# Variants of a minibinder against a Nostocales clan AA aspartic protease

The starting design was a 91-residue minibinder modelled against a clan AA aspartic protease from Nostocales. All structures and binding changes were computed predictions, not measurements.

Target sequence: MIHGTVIGLQARMSLIILPPERSGVEIECVIDTGFEGFLTLPSSVIAALGLPYLININANLANNSSVETDVYLATVVWNGVERNIAALAMGRRPLIGTALLEDYHLSIDFCEGGTVLVDEIL

Starting design: LSLKDFDIILKRRPYPDHLRVDILIRKPGEPWSRYVAIIRPSTDPEYPNRFDGDIEKEPDSPDDEDLKKAVKRIVIRIAIKLIRKKRKAQQ

This is the structural model for those sequences.
């Protein structure tokens, strides 16, 4: 079971990130159920943690344009287990997306100081 | 986006300097779309463990934003497996 807290109507929880050859760091994240990926981190956080660059994806669009996506590798502790996940360098705050929450029950009491619970679906 | 919500058929074709992945994907009950992904190790010395991925949809297959997102997710999963295999080989 993972615990978090509602602050300013945002469901926040801590995530432990294990950078290569460095001590683990606890990063406060906002749960964003509208984000379908695993994790976003500000570019400054990725740089400060020295997270390795995983892949650059160039997707060709029908209008003769391309979309580039830069993906970093993050090793996180999720429900007591180390997981290697994709982290996107974007935004001003870390976001946890539904790819990380897959197969988990999320409960949120949307009031100041309200409880956030993330637990496995059995 | 959960990959469990799609019908997916993958064929991985290794070449000396890249991996080609042919991807058939659809929402259940809808027509199949076909994508090709090319994944290669980066030659940039600044990023020695980086991959480069190029994704194209076959022009005659349906265009769907959810399918594009799912294909990107598939490519990322493959890249994670490739980097883990590389790390294991170095131990």
């Amino acid at each position: 079971m993972i615990h978090g807290t509602v602050i300013g109507l945002q469901a926040r929880m801590s995530l432990i990130i294990l950078p290569p050859e460095r001590s683990g760091v606890e990063i406060e994240c906002v749960i964003d159920t509208g984000f379908e990926g695993f994790l976003t981190l500000p570019s400054s956080v990725i740089a400060a943690l020295g997270l390795p660059y995983l892949i650059n994806i160039n997707a060709n669009l029908a209008n003769n344009s391309s979309v580039e996506t830069d993906v970093y590798l993050a090793t996180v502790v999720w429900n007591g287990v180390e997981r290697n996940i994709a982290a996107l360098a974007m935004g001003r705050r870390p976001l946890i997306g539904t790819a990380l929450l897959e197969d988990y029950h999320l409960s949120i009491d949307f009031c100041e100081g309200g409880t956030v619970l993330v637990d496995e679906i059995l | 986006l959960s990959l469990k919500d799609f019908d997916i058929i993958l064929k991985r074709r290794p070449y000396p300097d890249h991996l080609r992945v042919d991807i058939l994907i659809r929402k259940p009950g809808e027509p199949w779309s076909r994508y090709v992904a090319i994944i290669r190790p980066s030659t940039d010395p600044e990023y020695p463990n980086r991959f480069d991925g190029d994704i194209e949809k076959e022009p005659d297959s349906p265009d769907d934003e959810d399918l594009k997102k799912a294909v990107k997710r598939i490519v990322i999963r493959i890249a994670i497996k490739l980097i883990r295999k590389k790390r294991k080989a170095q131990q």

The binder's fourth strand paired with a target strand, with binder F51, G53 and I55 making backbone hydrogen bonds to target L54, N56, N58 and N60. Alongside it, binder helix residues V75, I76, A79, I80 and I83 covered a largely hydrophobic patch that included target L54, I55, I57, V71 and L73. Binder Y47 and R50 lay against target Y53, while binder K4 and K69 formed salt bridges with target D103 and E36, respectively.

1. With D54A/I76T, the binder was predicted to bind more loosely than the starting design. Binder I76 had rested against target I57, V71 and A86, which the smaller, polar threonine only grazed. Strand position 54 had marginal contact with target N58 before and after. Lost hydrophobic packing under the helix was the likelier cause, although the edits were not separated.

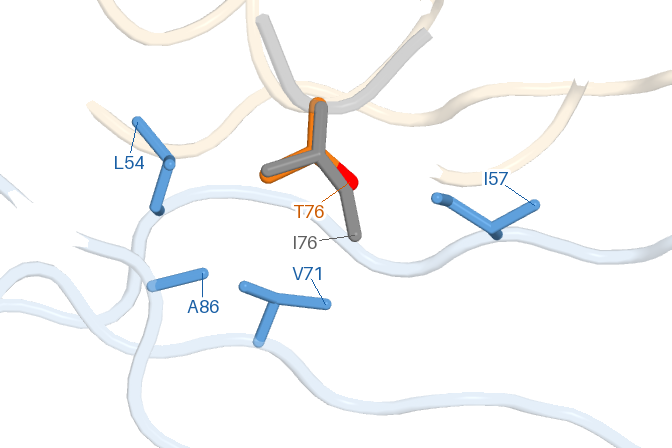
I76T with target L54, I57, V71 and A86, showing the old side chain in gray, the new one in orange and target residues in blue. Dashes in these pictures mark polar contacts in a single prediction; the text goes by what most predictions agree on, which may be fewer bonds.

2. The binder bearing K72I performed about like the starting design in the prediction. The helix lysine's hydrogen bond to target T69 gave way to glancing contacts with target I57 and A59, suggesting that this bond was dispensable. The starting design remained the current lead.

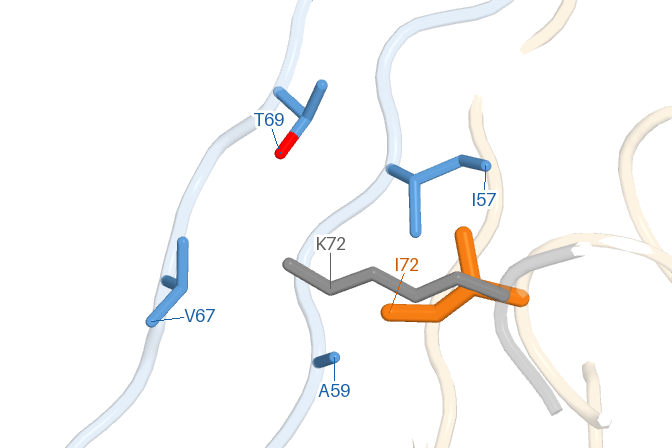
K72I with target I57, A59, V67 and T69.

3. Swapping in R50Y/I55W left a far weaker predicted binder. In the current lead, loop residue R50 lay against target Y53, and strand residue I55 against target I57 and A59. The variant could not be placed reliably, so its contacts offered no explanation, and either aromatic replacement could have been responsible.

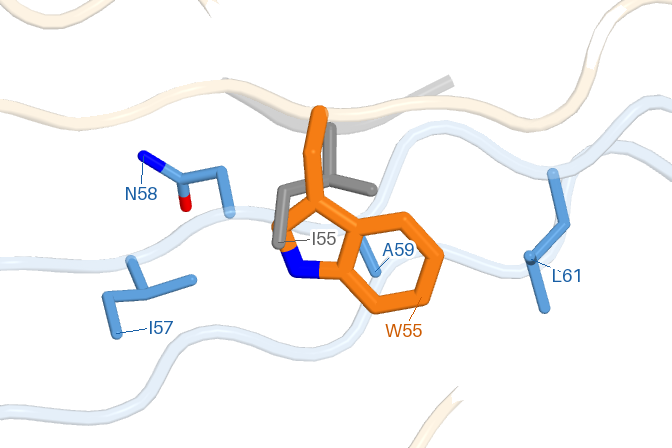
I55W with target I57, N58, A59 and L61.

4. Predicted affinity for the E56D variant stayed about the same, and the edit was not kept. The glutamate on the binder strand had leaned on target N60, whereas the shorter aspartate hydrogen-bonded to it. With the charge preserved, one contact apparently stood in for the other.

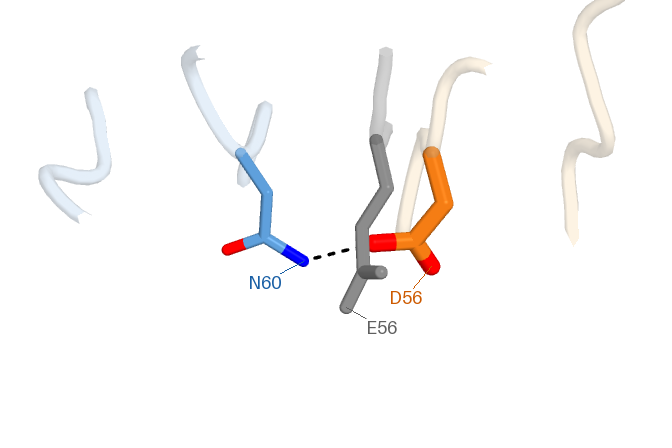
E56D with target N60.

5. With R73W, the binder was predicted to bind much like the current lead, which was retained. The helix arginine had touched target F38 and donated a hydrogen bond to the backbone of target E36. Tryptophan gave up that bond but covered target G37 and F38, perhaps an even trade. Nearby, binder K72 exchanged its hydrogen bond to target T69 for contact with target I57.

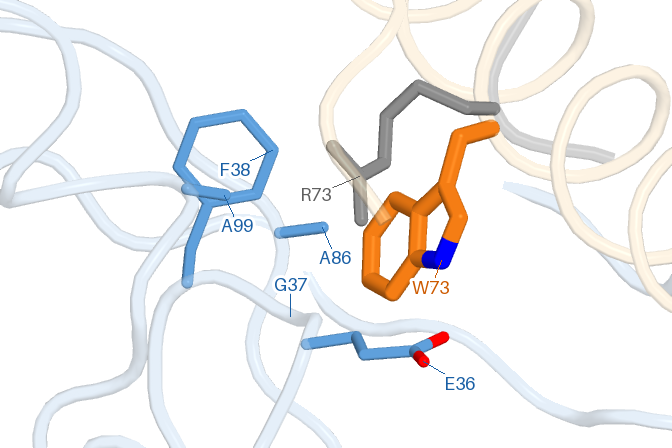
R73W with target E36, G37, F38, A86 and A99.

6. The binder bearing D54P/I80N fell far below the current lead in predicted binding. No dependable pose was obtained. Helix residue I80 had nestled among target L54, L73, N84 and I85, a mostly nonpolar site ill suited to asparagine. Binder D54 had scarcely reached target N58, but proline lacks a backbone amide hydrogen and could have distorted the pairing strand. Either edit might explain the loss.

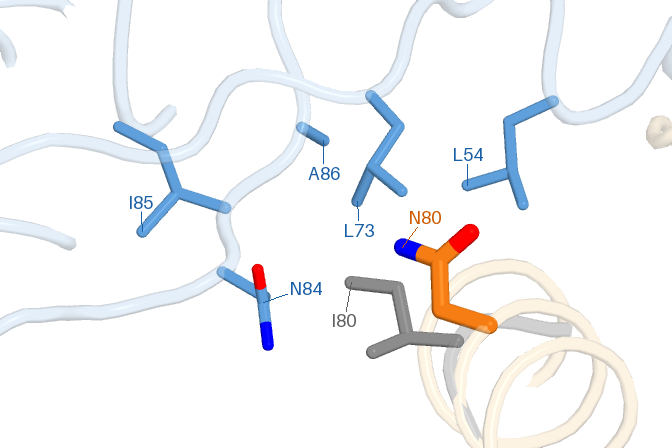
I80N, overlaid on the earlier design's pose, with target L54, L73, N84, I85 and A86.

7. Introducing S2N/E56R weakened predicted binding. Binder loop residue S2 had hydrogen-bonded to target E102, which asparagine only brushed, and arginine at binder position 56 kept little of the contact with target N60. Both contacts thus loosened together, and their shares of the loss could not be assigned.

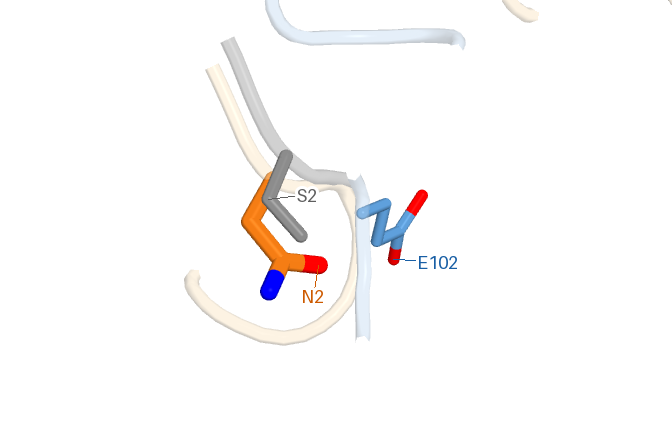
S2N with target E102.

8. Predicted affinity for the R50K/A79G variant dropped sharply. Its placement on the target was uncertain. Lysine kept the charge of binder R50 but lacked the flat guanidinium group, which suits an aromatic neighbour such as target Y53. Glycine removed the methyl group that had met target L54 and I55, and it also tends to destabilize helices. Both changes were plausible causes.

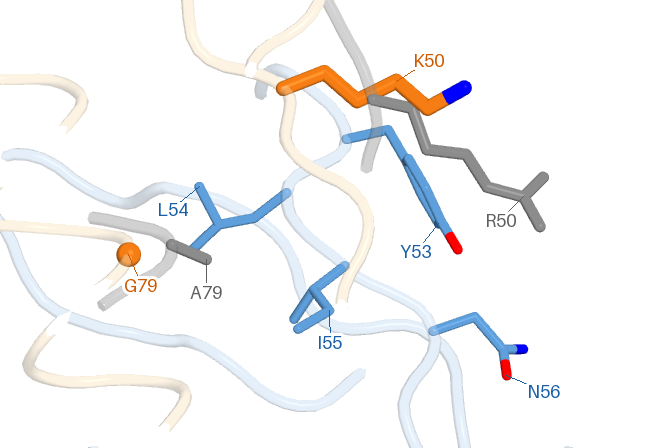
R50K/A79G with target Y53, L54, I55 and N56.

9. With I55E/R87K, the binder was expected to hold the target more loosely. Glutamate at strand position 55 preserved the backbone bonds to target N58 and N60 and still lay against target I57 and A59, but putting a charge on that nonpolar surface may have been costly. On the helix, K87 lost the arginine's faint contacts with target P52 and L73, while binder K72 gained packing against target T69. Neither edit was tested alone.

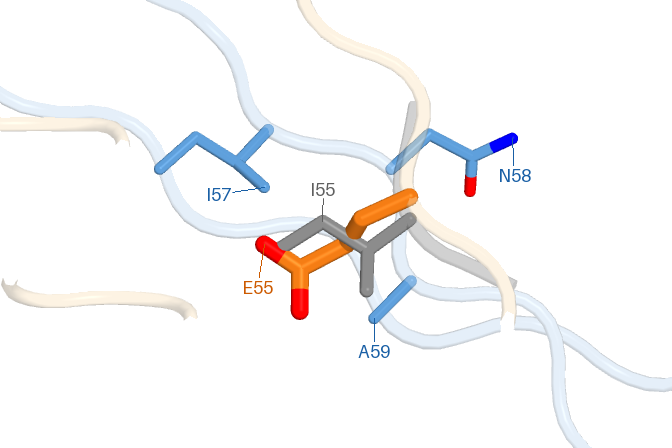
I55E with target I57, N58 and A59.

10. The binder bearing I83A outperformed the starting design in the prediction and became the current lead. The helix isoleucine had pressed on target L54, which alanine hardly reached. Binder I80 also lost contact with target L54, while binder R50 gained contact with target I55. The binder may have settled differently, but these contacts did not clearly explain the gain.

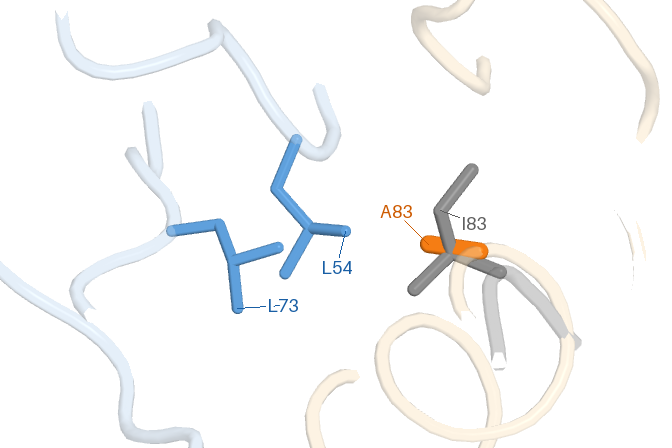
I83A with target L54 and L73.

11. Swapping R50L into the new lead left a much weaker predicted binder. Arginine had lain against target Y53 and I55; leucine instead touched target L54 and made backbone hydrogen bonds with target Y53 and L54. Elsewhere, binder L1, N49 and R77 gained contacts with target E36, Y53 and E102, respectively, while binder Y47, K69 and K72 lost their interactions with target Y53, E36 and T69. Such widespread change from one edit suggested that R50 helped to seat the whole binder, consistent with the earlier losses when it was replaced.

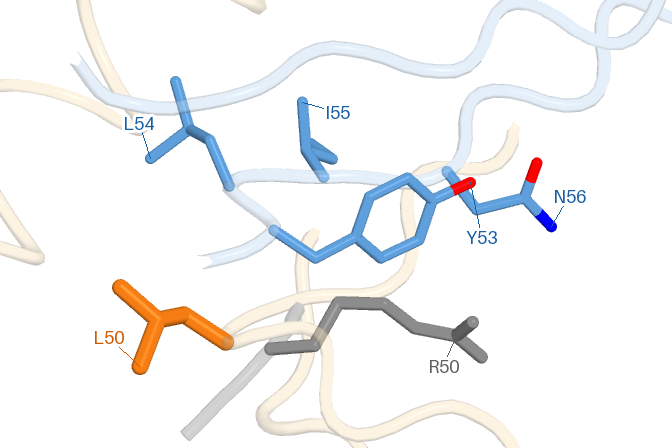
R50L with target Y53, L54, I55 and N56.

12. Predicted affinity for the G53F/A79M variant fell steeply. No reliable complex emerged. Binder G53 had made backbone bonds with target N56 and N58, and binder A79 had faced target L54 and I55. Both small residues sat where the chains came close, so added bulk at either could have held them apart.

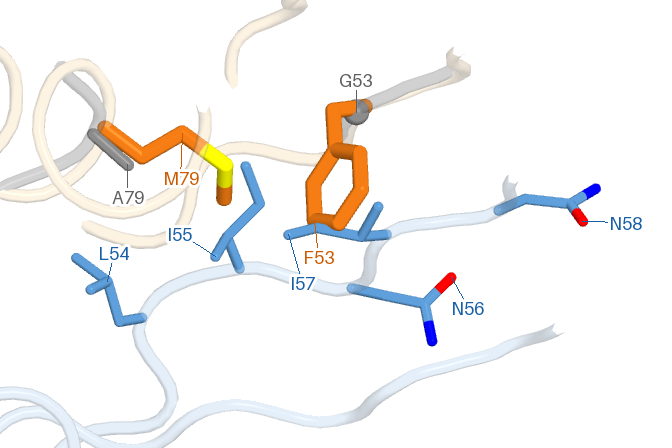
G53F/A79M, overlaid on the earlier design's pose, with target L54, I55, N56, I57 and N58.

13. With R50F/A79Q, the binder was predicted to bind far more loosely. The edits removed the arginine beside target Y53 and I55 and put a longer, polar side chain where alanine had met target L54 and I55. The new pose was too uncertain to interpret. Given the R50L result, losing the arginine may have sufficed, leaving the effect of glutamine unknown.

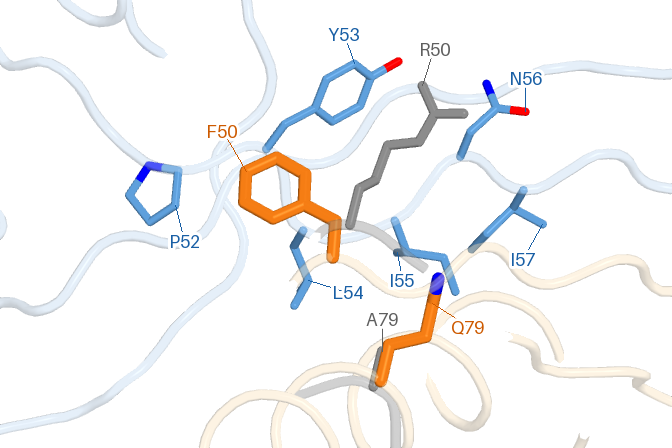
R50F/A79Q, overlaid on the earlier design's pose, with target P52, Y53, L54, I55, N56 and I57.

14. The binder bearing F51L roughly matched the current lead in modelled binding and was not carried forward. Like phenylalanine, leucine made backbone bonds to target L54 and N56 and rested on target I55, while binder R50 added a hydrogen bond to target Y53. This strand position apparently did not require an aromatic ring.

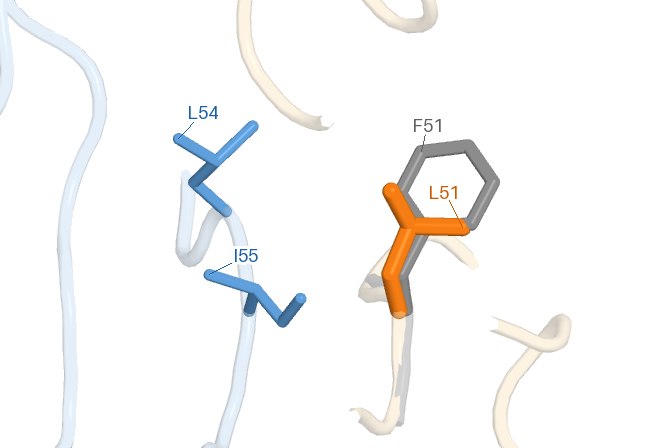
F51L with target L54 and I55.

15. Introducing E56M/K57G gave a stronger predicted binder, which became the current lead with I83A retained. Methionine lay against target N60, as glutamate had. Binder K57 had made no lasting target contact, whereas glycine formed a backbone hydrogen bond with target N60. Glycine's flexibility may have let the strand pairing extend, although methionine could also have contributed.

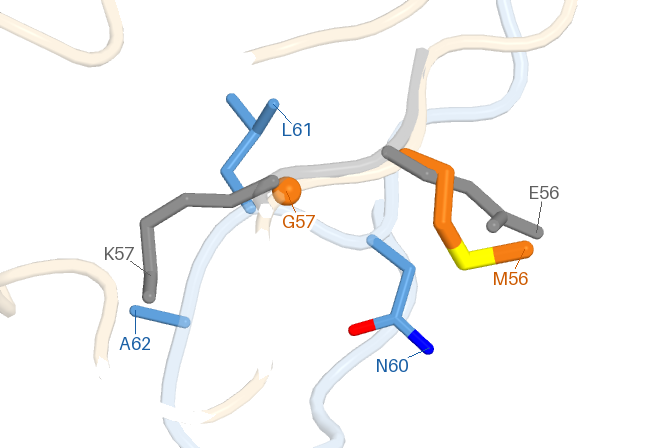
E56M/K57G with target N60, L61 and A62.

16. Predicted affinity for the I55H/A83W variant rose above that of the current lead, and both edits were kept. Histidine retained the strand's bonds to target N58 and N60 and its contact with target A59. It added a hydrogen bond to target N60 but gave up packing against target I57 and L61. Where alanine had only grazed target L54, tryptophan spread across target P52, L54 and L73. Binder R50 also gained a hydrogen bond to target Y53, and binder K72 and R73 gained packing against target T69 and F38, respectively. Broader hydrophobic coverage and added hydrogen bonding could each have helped.

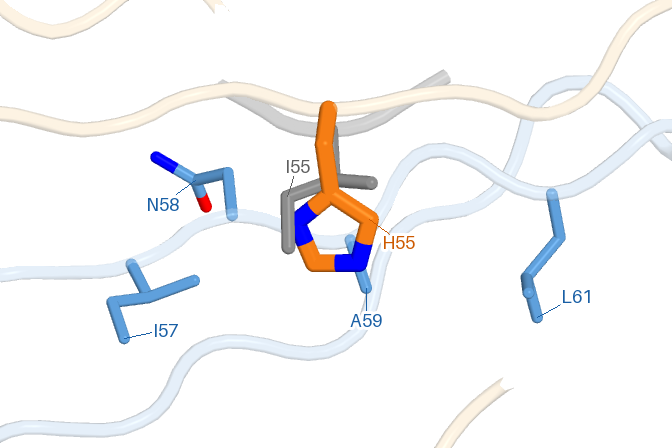
I55H with target I57, N58, A59 and L61.

This last variant was the best overall. It carried I55H/E56M/K57G/I83W relative to the starting design and was predicted to bind far better. Its confidently modelled interface also included a salt bridge between binder R87 and target E21.

Final design: LSLKDFDIILKRRPYPDHLRVDILIRKPGEPWSRYVAIIRPSTDPEYPNRFDGDHMGEPDSPDDEDLKKAVKRIVIRIAIKLWRKKRKAQQ

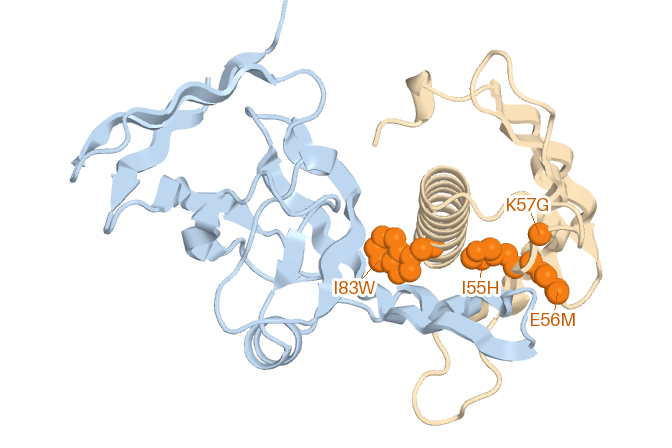
The final complex, with the target in pale blue, the binder in pale orange and side chains that differ from the start as orange spheres.

Overall, the predictions favored a binder strand paired with the target backbone from L54 to N60, through binder positions 51, 53 and 55. Position 51 accepted either phenylalanine or leucine, and the best design combined a small G53 with H55, M56 and a flexible G57. On the binder helix, they favored nonpolar V75, I76, A79 and I80 over the target's hydrophobic patch. Position 83 followed no simple size rule, since alanine improved on isoleucine and tryptophan, together with H55, improved on alanine. In the binder loop, they favored arginine at position 50 beside target Y53, whereas helix positions 72 and 73 tolerated hydrophobic replacements without benefit.

The clearest change to avoid was replacing binder R50, as every variant lacking it had far weaker predicted binding. On the less direct evidence of paired edits, the predictions also disfavored polar residues at binder positions 76 and 80, proline at 54, a negative charge at 55, bulk at 53, and departures from alanine at 79.